# Fitting a nanobody to a MerR family regulator

How can a binder cover oily side chains while accommodating the charged and polar groups beside them? This largely helical site on a MerR family transcriptional regulator from Bacilli poses that problem. The sequence shown may be just one domain of the protein.

Target: MAYTYTLKDIIEITGVTKRTLHYYDEIGLLVPDKNDKNYRVYKQQDLEKLQKILILKSFDFVIAIIIQ

Starting nanobody: QVKLEESGGGSVQAGGSLRLSCAASGHTSNIFAMGWFRQVPGKEREGVARINTDDGSTWYADSVRDRFTISQDNAKNTVYLQMNSLKLEDTAIYYCTLAQLLRSRGGDDNIVWGQGTQVTVSS

All complexes here are computer models, and every binding outcome is a prediction drawn from them, not a measurement. Numbering is sequential along each chain, without an antibody scheme. Each candidate is built from and compared with the template, the best design so far. Substitutions are always in the binder.

## 1. L101R

Q: Leu101 in CDR3 lies against the target's Glu48 and Lys52. What does L101R do?

A: Predicted binding is greatly reduced, and no reliable complex emerges. Arginine could pair with Glu48, but repulsion from Lys52 and the loss of leucine's compact surface may outweigh that.

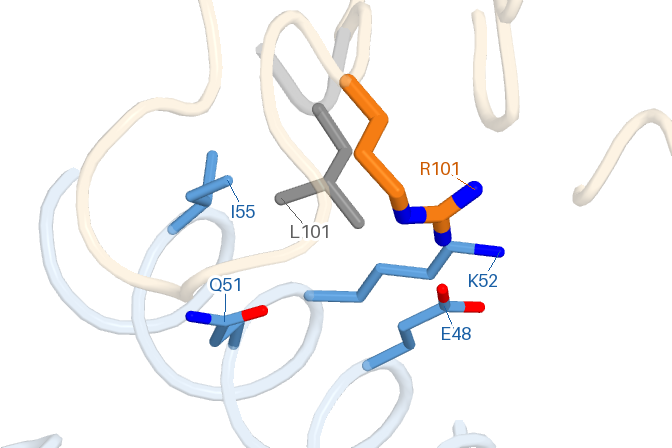
L101R near target Glu48, Gln51, Lys52 and Ile55, with the old side chain gray, the new one orange and target residues blue. These views use one predicted model apiece and draw its polar contacts as dashes; only those that persist from model to model count as bonds in the text.

## 2. N110D

Q: Asn110 in CDR3 touches the target's Ile55. How does N110D fare?

A: Predicted binding is essentially unchanged, so Asn110 stays. The similarly shaped aspartate keeps the contact, which suggests that charge matters little here.

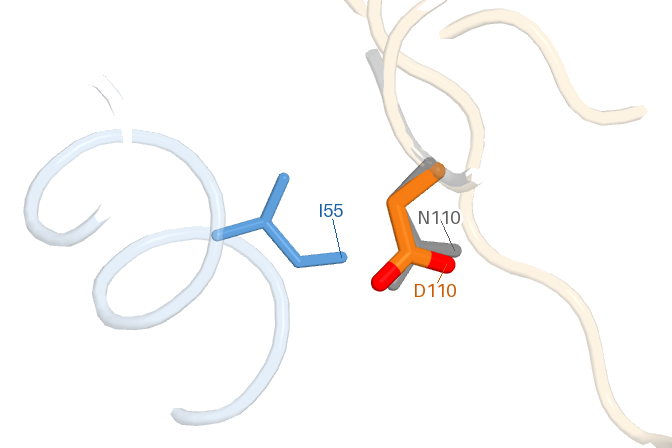
N110D beside target Ile55.

## 3. I111F

Q: Ile111 in CDR3 grazes the target's Phe59. What follows from I111F?

A: Predicted binding is improved, and Phe111 enters the template. The ring rests against target Ile55, Ser58 and Phe59, probably covering a mostly nonpolar patch that isoleucine hardly reaches.

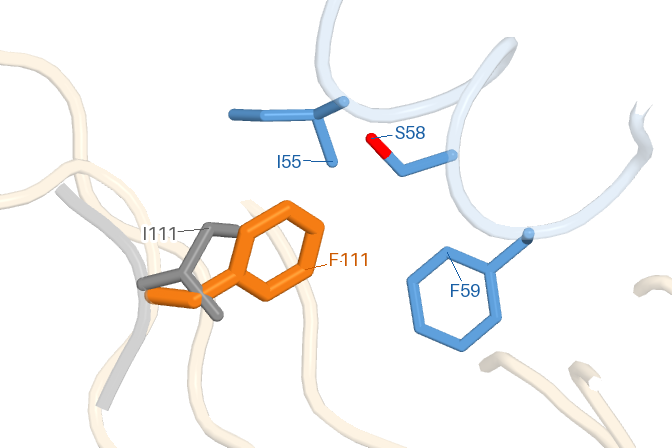
I111F with target Ile55, Ser58 and Phe59.

## 4. R103Y

Q: Arg103 in CDR3 hydrogen-bonds to the target's Gln44 and, through backbone, to its Tyr5. What about R103Y?

A: This substitution improves predicted binding and is kept. Tyrosine preserves the backbone bond, lies against Gln44 and Glu48, and hydrogen-bonds to Glu48. A flat ring with a polar tip seems to suit this polar edge.

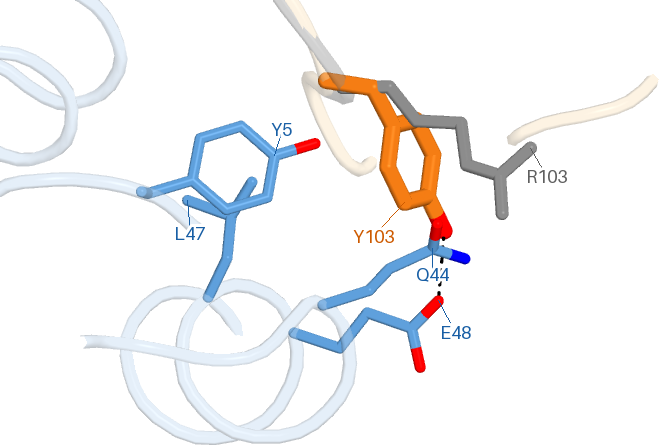
R103Y with target Tyr5, Gln44, Leu47 and Glu48.

## 5. N52F

Q: Asn52 in CDR2 has no lasting contact with the target. What happens with N52F?

A: Predicted binding is sharply reduced. The ring reaches target Ile55 and Leu56, but binder Phe32 and Arg50 lose Leu56, and binder Trp59 loses target Ile63. Among these neighbors, phenylalanine apparently displaces more useful packing than it adds.

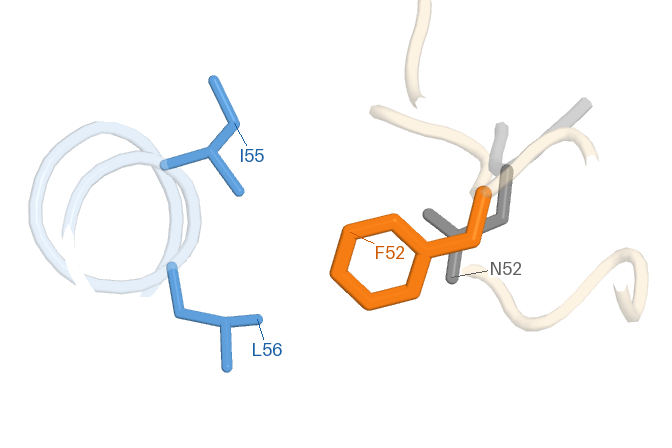
N52F near target Ile55 and Leu56.

## 6. F32L

Q: Phe32 in CDR1 sits against the target's Lys52, Ile55 and Leu56. What is the effect of F32L?

A: The candidate shows much reduced predicted binding and no dependable pose. Leucine is also hydrophobic, so the ring's size and flatness probably matter.

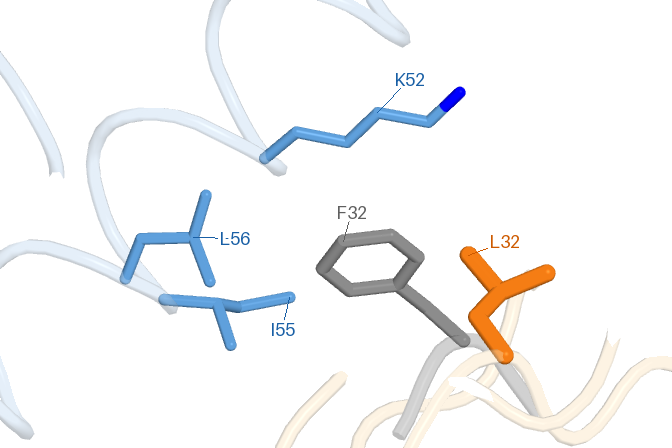
F32L near target Lys52, Ile55 and Leu56.

## 7. T97F, L101N, L102S and Y103E

Q: In CDR3, Thr97 brushes target Phe59, Leu101 touches Glu48, Gln51 and Lys52, Leu102 makes a backbone hydrogen bond with Gln51, and Tyr103 engages Tyr5, Gln44 and Glu48. How do T97F, L101N, L102S and Y103E fare together?

A: Predicted binding is heavily reduced, leaving the pose uncertain. The loop loses nonpolar surface, and Glu103 may repel target Glu48, but no single substitution can be blamed.

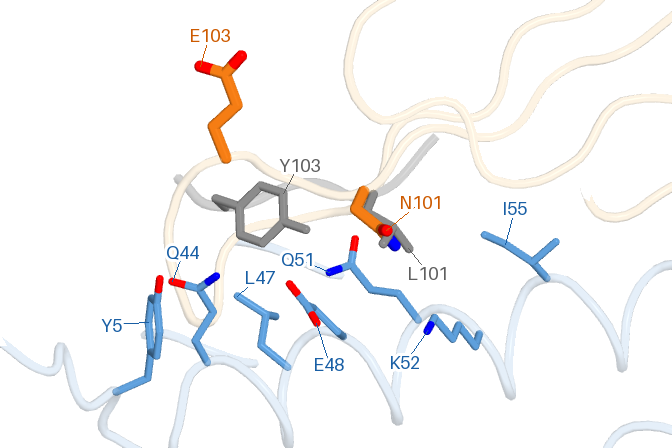
Y103E and L101N with target Tyr5, Gln44, Leu47, Glu48, Gln51, Lys52 and Ile55.

## 8. F32Y, R50W, L102S and Y103R

Q: Arg50 in CDR2 meets target Leu56 and Phe59, while Phe32, Leu102 and Tyr103 make the contacts just described. What comes of F32Y, R50W, L102S and Y103R?

A: Together they greatly reduce predicted binding, and no trustworthy complex forms. Y103R undoes an earlier gain and tryptophan may crowd the interface, though the effects cannot be separated.

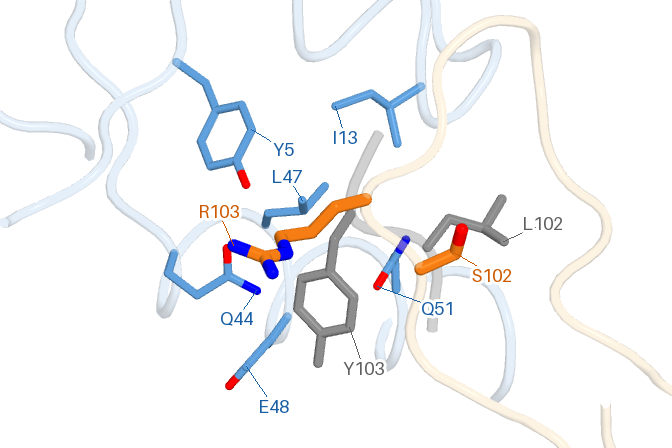
Y103R and L102S with target Tyr5, Ile13, Gln44, Leu47, Glu48 and Gln51.

## 9. Y103L

Q: Tyr103 lies along target Gln44 and Glu48, hydrogen-bonding to Glu48 and, through backbone, to Tyr5. What does Y103L do?

A: Predicted binding is strongly reduced, without a settled pose. Arginine and tyrosine both form side-chain hydrogen bonds here. Leucine cannot, which may be costly in this template's geometry.

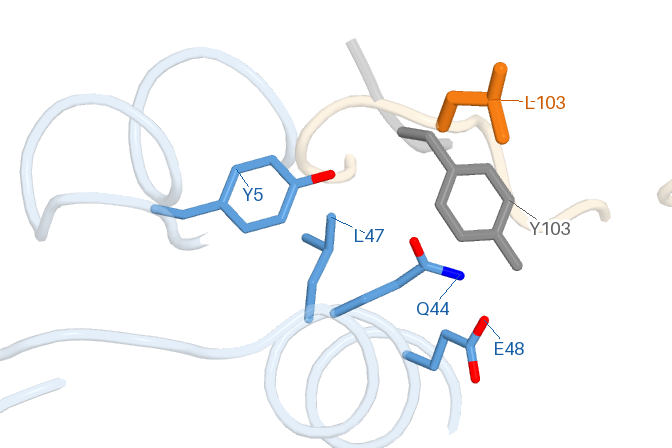
Y103L near target Tyr5, Gln44, Leu47 and Glu48.

## 10. F111S

Q: Phe111 covers target Ile55, Ser58 and Phe59. How does F111S compare?

A: Here predicted binding is far reduced, and the model cannot place the binder with confidence. Small, polar serine presumably leaves the patch uncovered, consistent with the earlier gain from isoleucine to phenylalanine.

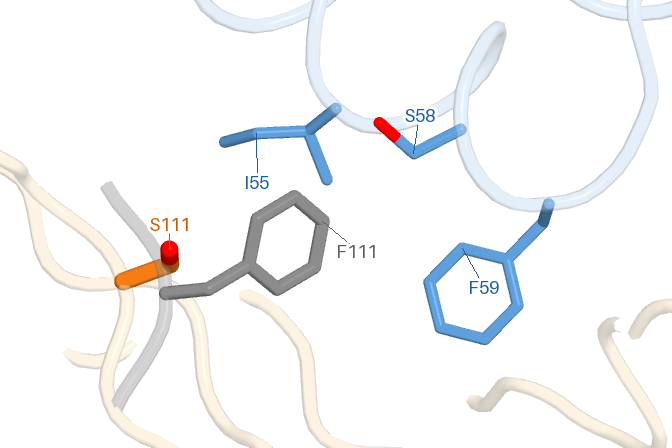
F111S near target Ile55, Ser58 and Phe59.

## 11. R50L, N52F, W59Y and L101Y

Q: Arg50 touches target Leu56 and Phe59, and Asn52 has no steady partner. Trp59, also in CDR2, meets target Phe59, Asp60 and Ile63, hydrogen-bonding to Asp60, while Leu101 touches Glu48, Gln51 and Lys52. What results from R50L, N52F, W59Y and L101Y?

A: Predicted binding is improved, and all four pass into the template. The pose shifts. Leu50 now contacts target Ile55, Phe59 and Phe61, and Phe52 contacts Lys52, Ile55 and Leu56. Tyr59 reaches Leu56, Phe61 and Ala64, while Tyr101 rests on Glu48.

Elsewhere, binder Asp54 gains a salt bridge to target Lys52, and Phe32 trades Leu56 for Glu48 and Gln51. Binder Ala99 leaves Ile55, and Tyr103 loses its bond to Glu48.

N52F is harmful alone, so smaller neighbors at 50 and 59 may make room for its ring. The credit belongs to the combination.

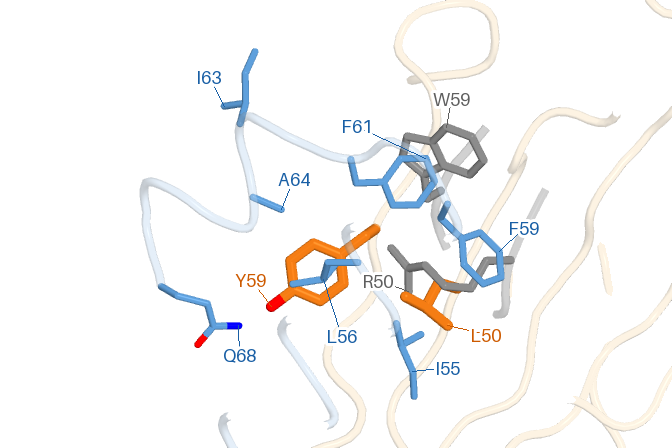
W59Y and R50L with target Ile55, Leu56, Phe59, Phe61, Ile63, Ala64 and Gln68.

## 12. Y101H

Q: Tyr101 rests on the target's Glu48. What does Y101H change?

A: Predicted binding is about the same, and tyrosine stays. Histidine only skims Glu48 and Gln51, while binder Leu50 gains target Leu56. Close packing at 101 seems dispensable in this pose.

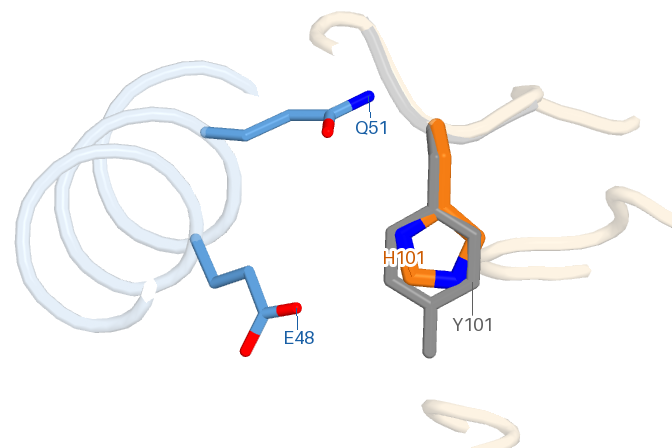
Y101H with target Glu48 and Gln51.

## 13. L50P, D54I, D55L and Q100W

Q: Leu50 contacts target Ile55, Phe59 and Phe61. Asp54 and Asp55 in CDR2 form salt bridges with target Lys52, and Gln100 in CDR3 makes a backbone hydrogen bond with Gln51. How do L50P, D54I, D55L and Q100W fare?

A: The set reduces predicted binding. Both salt bridges vanish and Pro50 misses Ile55, although Trp100 keeps the backbone bond. Binder Tyr59 leaves Ala64 to touch and hydrogen-bond with Lys52, and Thr97 and Phe111 lose target Phe59. Lost charge pairing and looser packing are both plausible causes.

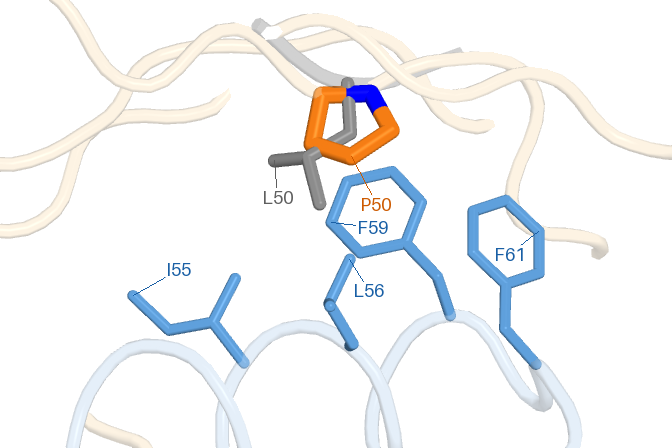
L50P with target Ile55, Leu56, Phe59 and Phe61.

## 14. F32S

Q: Phe32 now spans target Glu48, Gln51, Lys52 and Ile55. What follows from F32S?

A: Predicted binding is reduced. Serine only grazes Ile55, and binder Leu102 loses target Ile13. Binder Ala33, Leu50 and Ala61 pick up Ile55, Leu56 and Phe61 respectively, but this apparently cannot replace the ring's broad coverage.

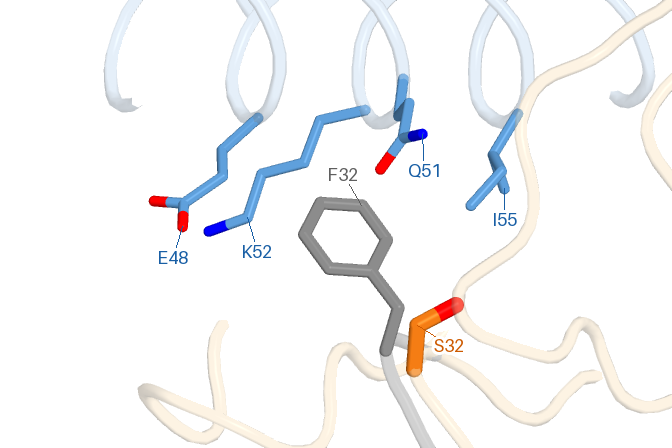
F32S with target Glu48, Gln51, Lys52 and Ile55.

## 15. L50Y

Q: Leu50 nestles among target Ile55, Phe59 and Phe61. What happens with L50Y?

A: The result is greatly reduced predicted binding. Tyrosine keeps Ile55 and Phe59 but loses Phe61. Binder Asp54 loses its salt bridge, Tyr59 leaves Ala64, and Thr97 leaves Phe59, although Tyr103 gains hydrogen bonds to Gln44 and Glu48. The bulkier, polar-tipped ring probably pushes the interface out of register.

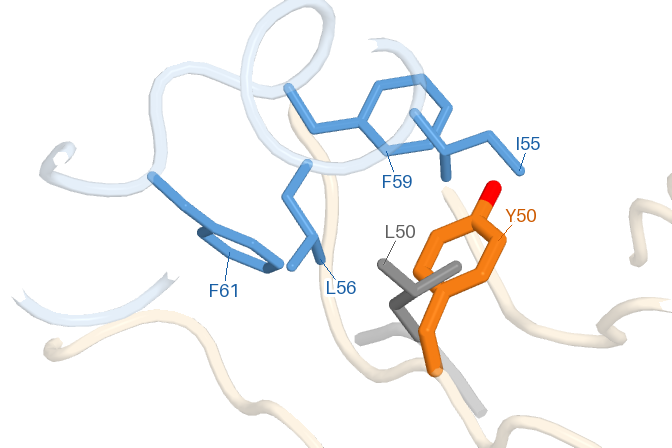
L50Y with target Ile55, Leu56, Phe59 and Phe61.

## 16. Y103I

Q: In the current template, Tyr103 has no persistent target contact. What does Y103I do?

A: Predicted binding is effectively unchanged, so Tyr103 remains. Isoleucine just brushes target Tyr5. The contrast with Y103L likely reflects the pose shift, which leaves this side chain little to lose.

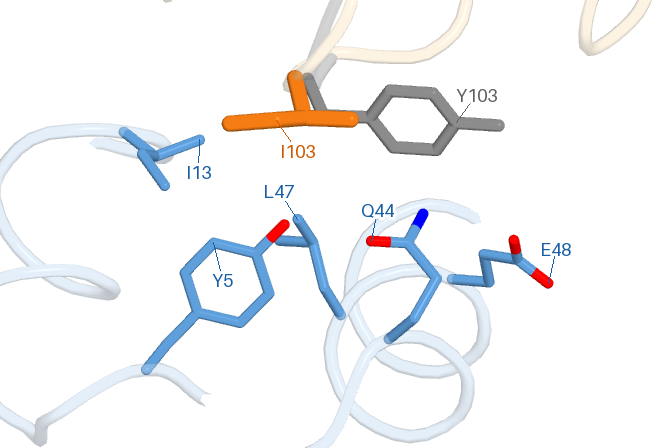
Y103I with target Tyr5, Ile13, Gln44, Leu47 and Glu48.

## 17. F32R

Q: Phe32 lies across target Glu48, Gln51, Lys52 and Ile55. How does F32R fare?

A: Predicted binding is steeply reduced. Arginine hydrogen-bonds to the backbone of Glu48 but presses against the like-charged Lys52. Repulsion and the missing ring probably outweigh that bond and the new contacts of binder Ala33 and Ala99 with Ile55, and of Leu50 with Leu56.

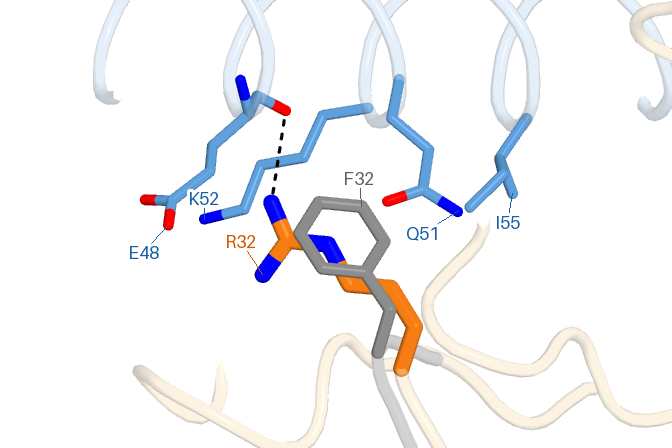
F32R with target Glu48, Gln51, Lys52 and Ile55.

## The resulting design

Candidate 11 is the best overall, carrying R50L, N52F, W59Y, L101Y, R103Y and I111F. Its modeled interface is confident, and its predicted binding is greatly improved over the start.

Final nanobody: QVKLEESGGGSVQAGGSLRLSCAASGHTSNIFAMGWFRQVPGKEREGVALIFTDDGSTYYADSVRDRFTISQDNAKNTVYLQMNSLKLEDTAIYYCTLAQYLYSRGGDDNFVWGQGTQVTVSS

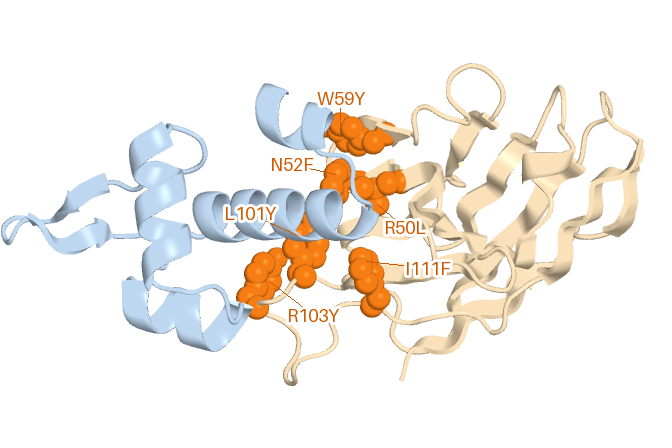
The final complex, with the target pale blue, the binder pale orange and side chains that differ from the start as orange spheres.

## What the target wants

The predictions favor nonpolar cover for target Ile55, Leu56, Phe59 and Phe61. Binder positions 32 and 111 do best with phenylalanine, and position 50 with a compact leucine, alongside Phe52 and Tyr59 introduced as a group. Framework Phe37 and CDR3 Thr97 also contact target Phe59.

At the polar margin, the favored design offers Asp54 and Asp55 to target Lys52, and backbone hydrogen bonds from positions 100 and 102 to Gln51. Binder Leu102 also covers target Ile13 and Thr14. In the final pose, position 101 tolerates histidine and 103 tolerates isoleucine.

The predictions disfavor arginine near target Lys52, smaller side chains at 32 or 111, tyrosine at 50, and a ring at 52 without accompanying changes. A new contact seems worthwhile only if the surrounding interface can accommodate it.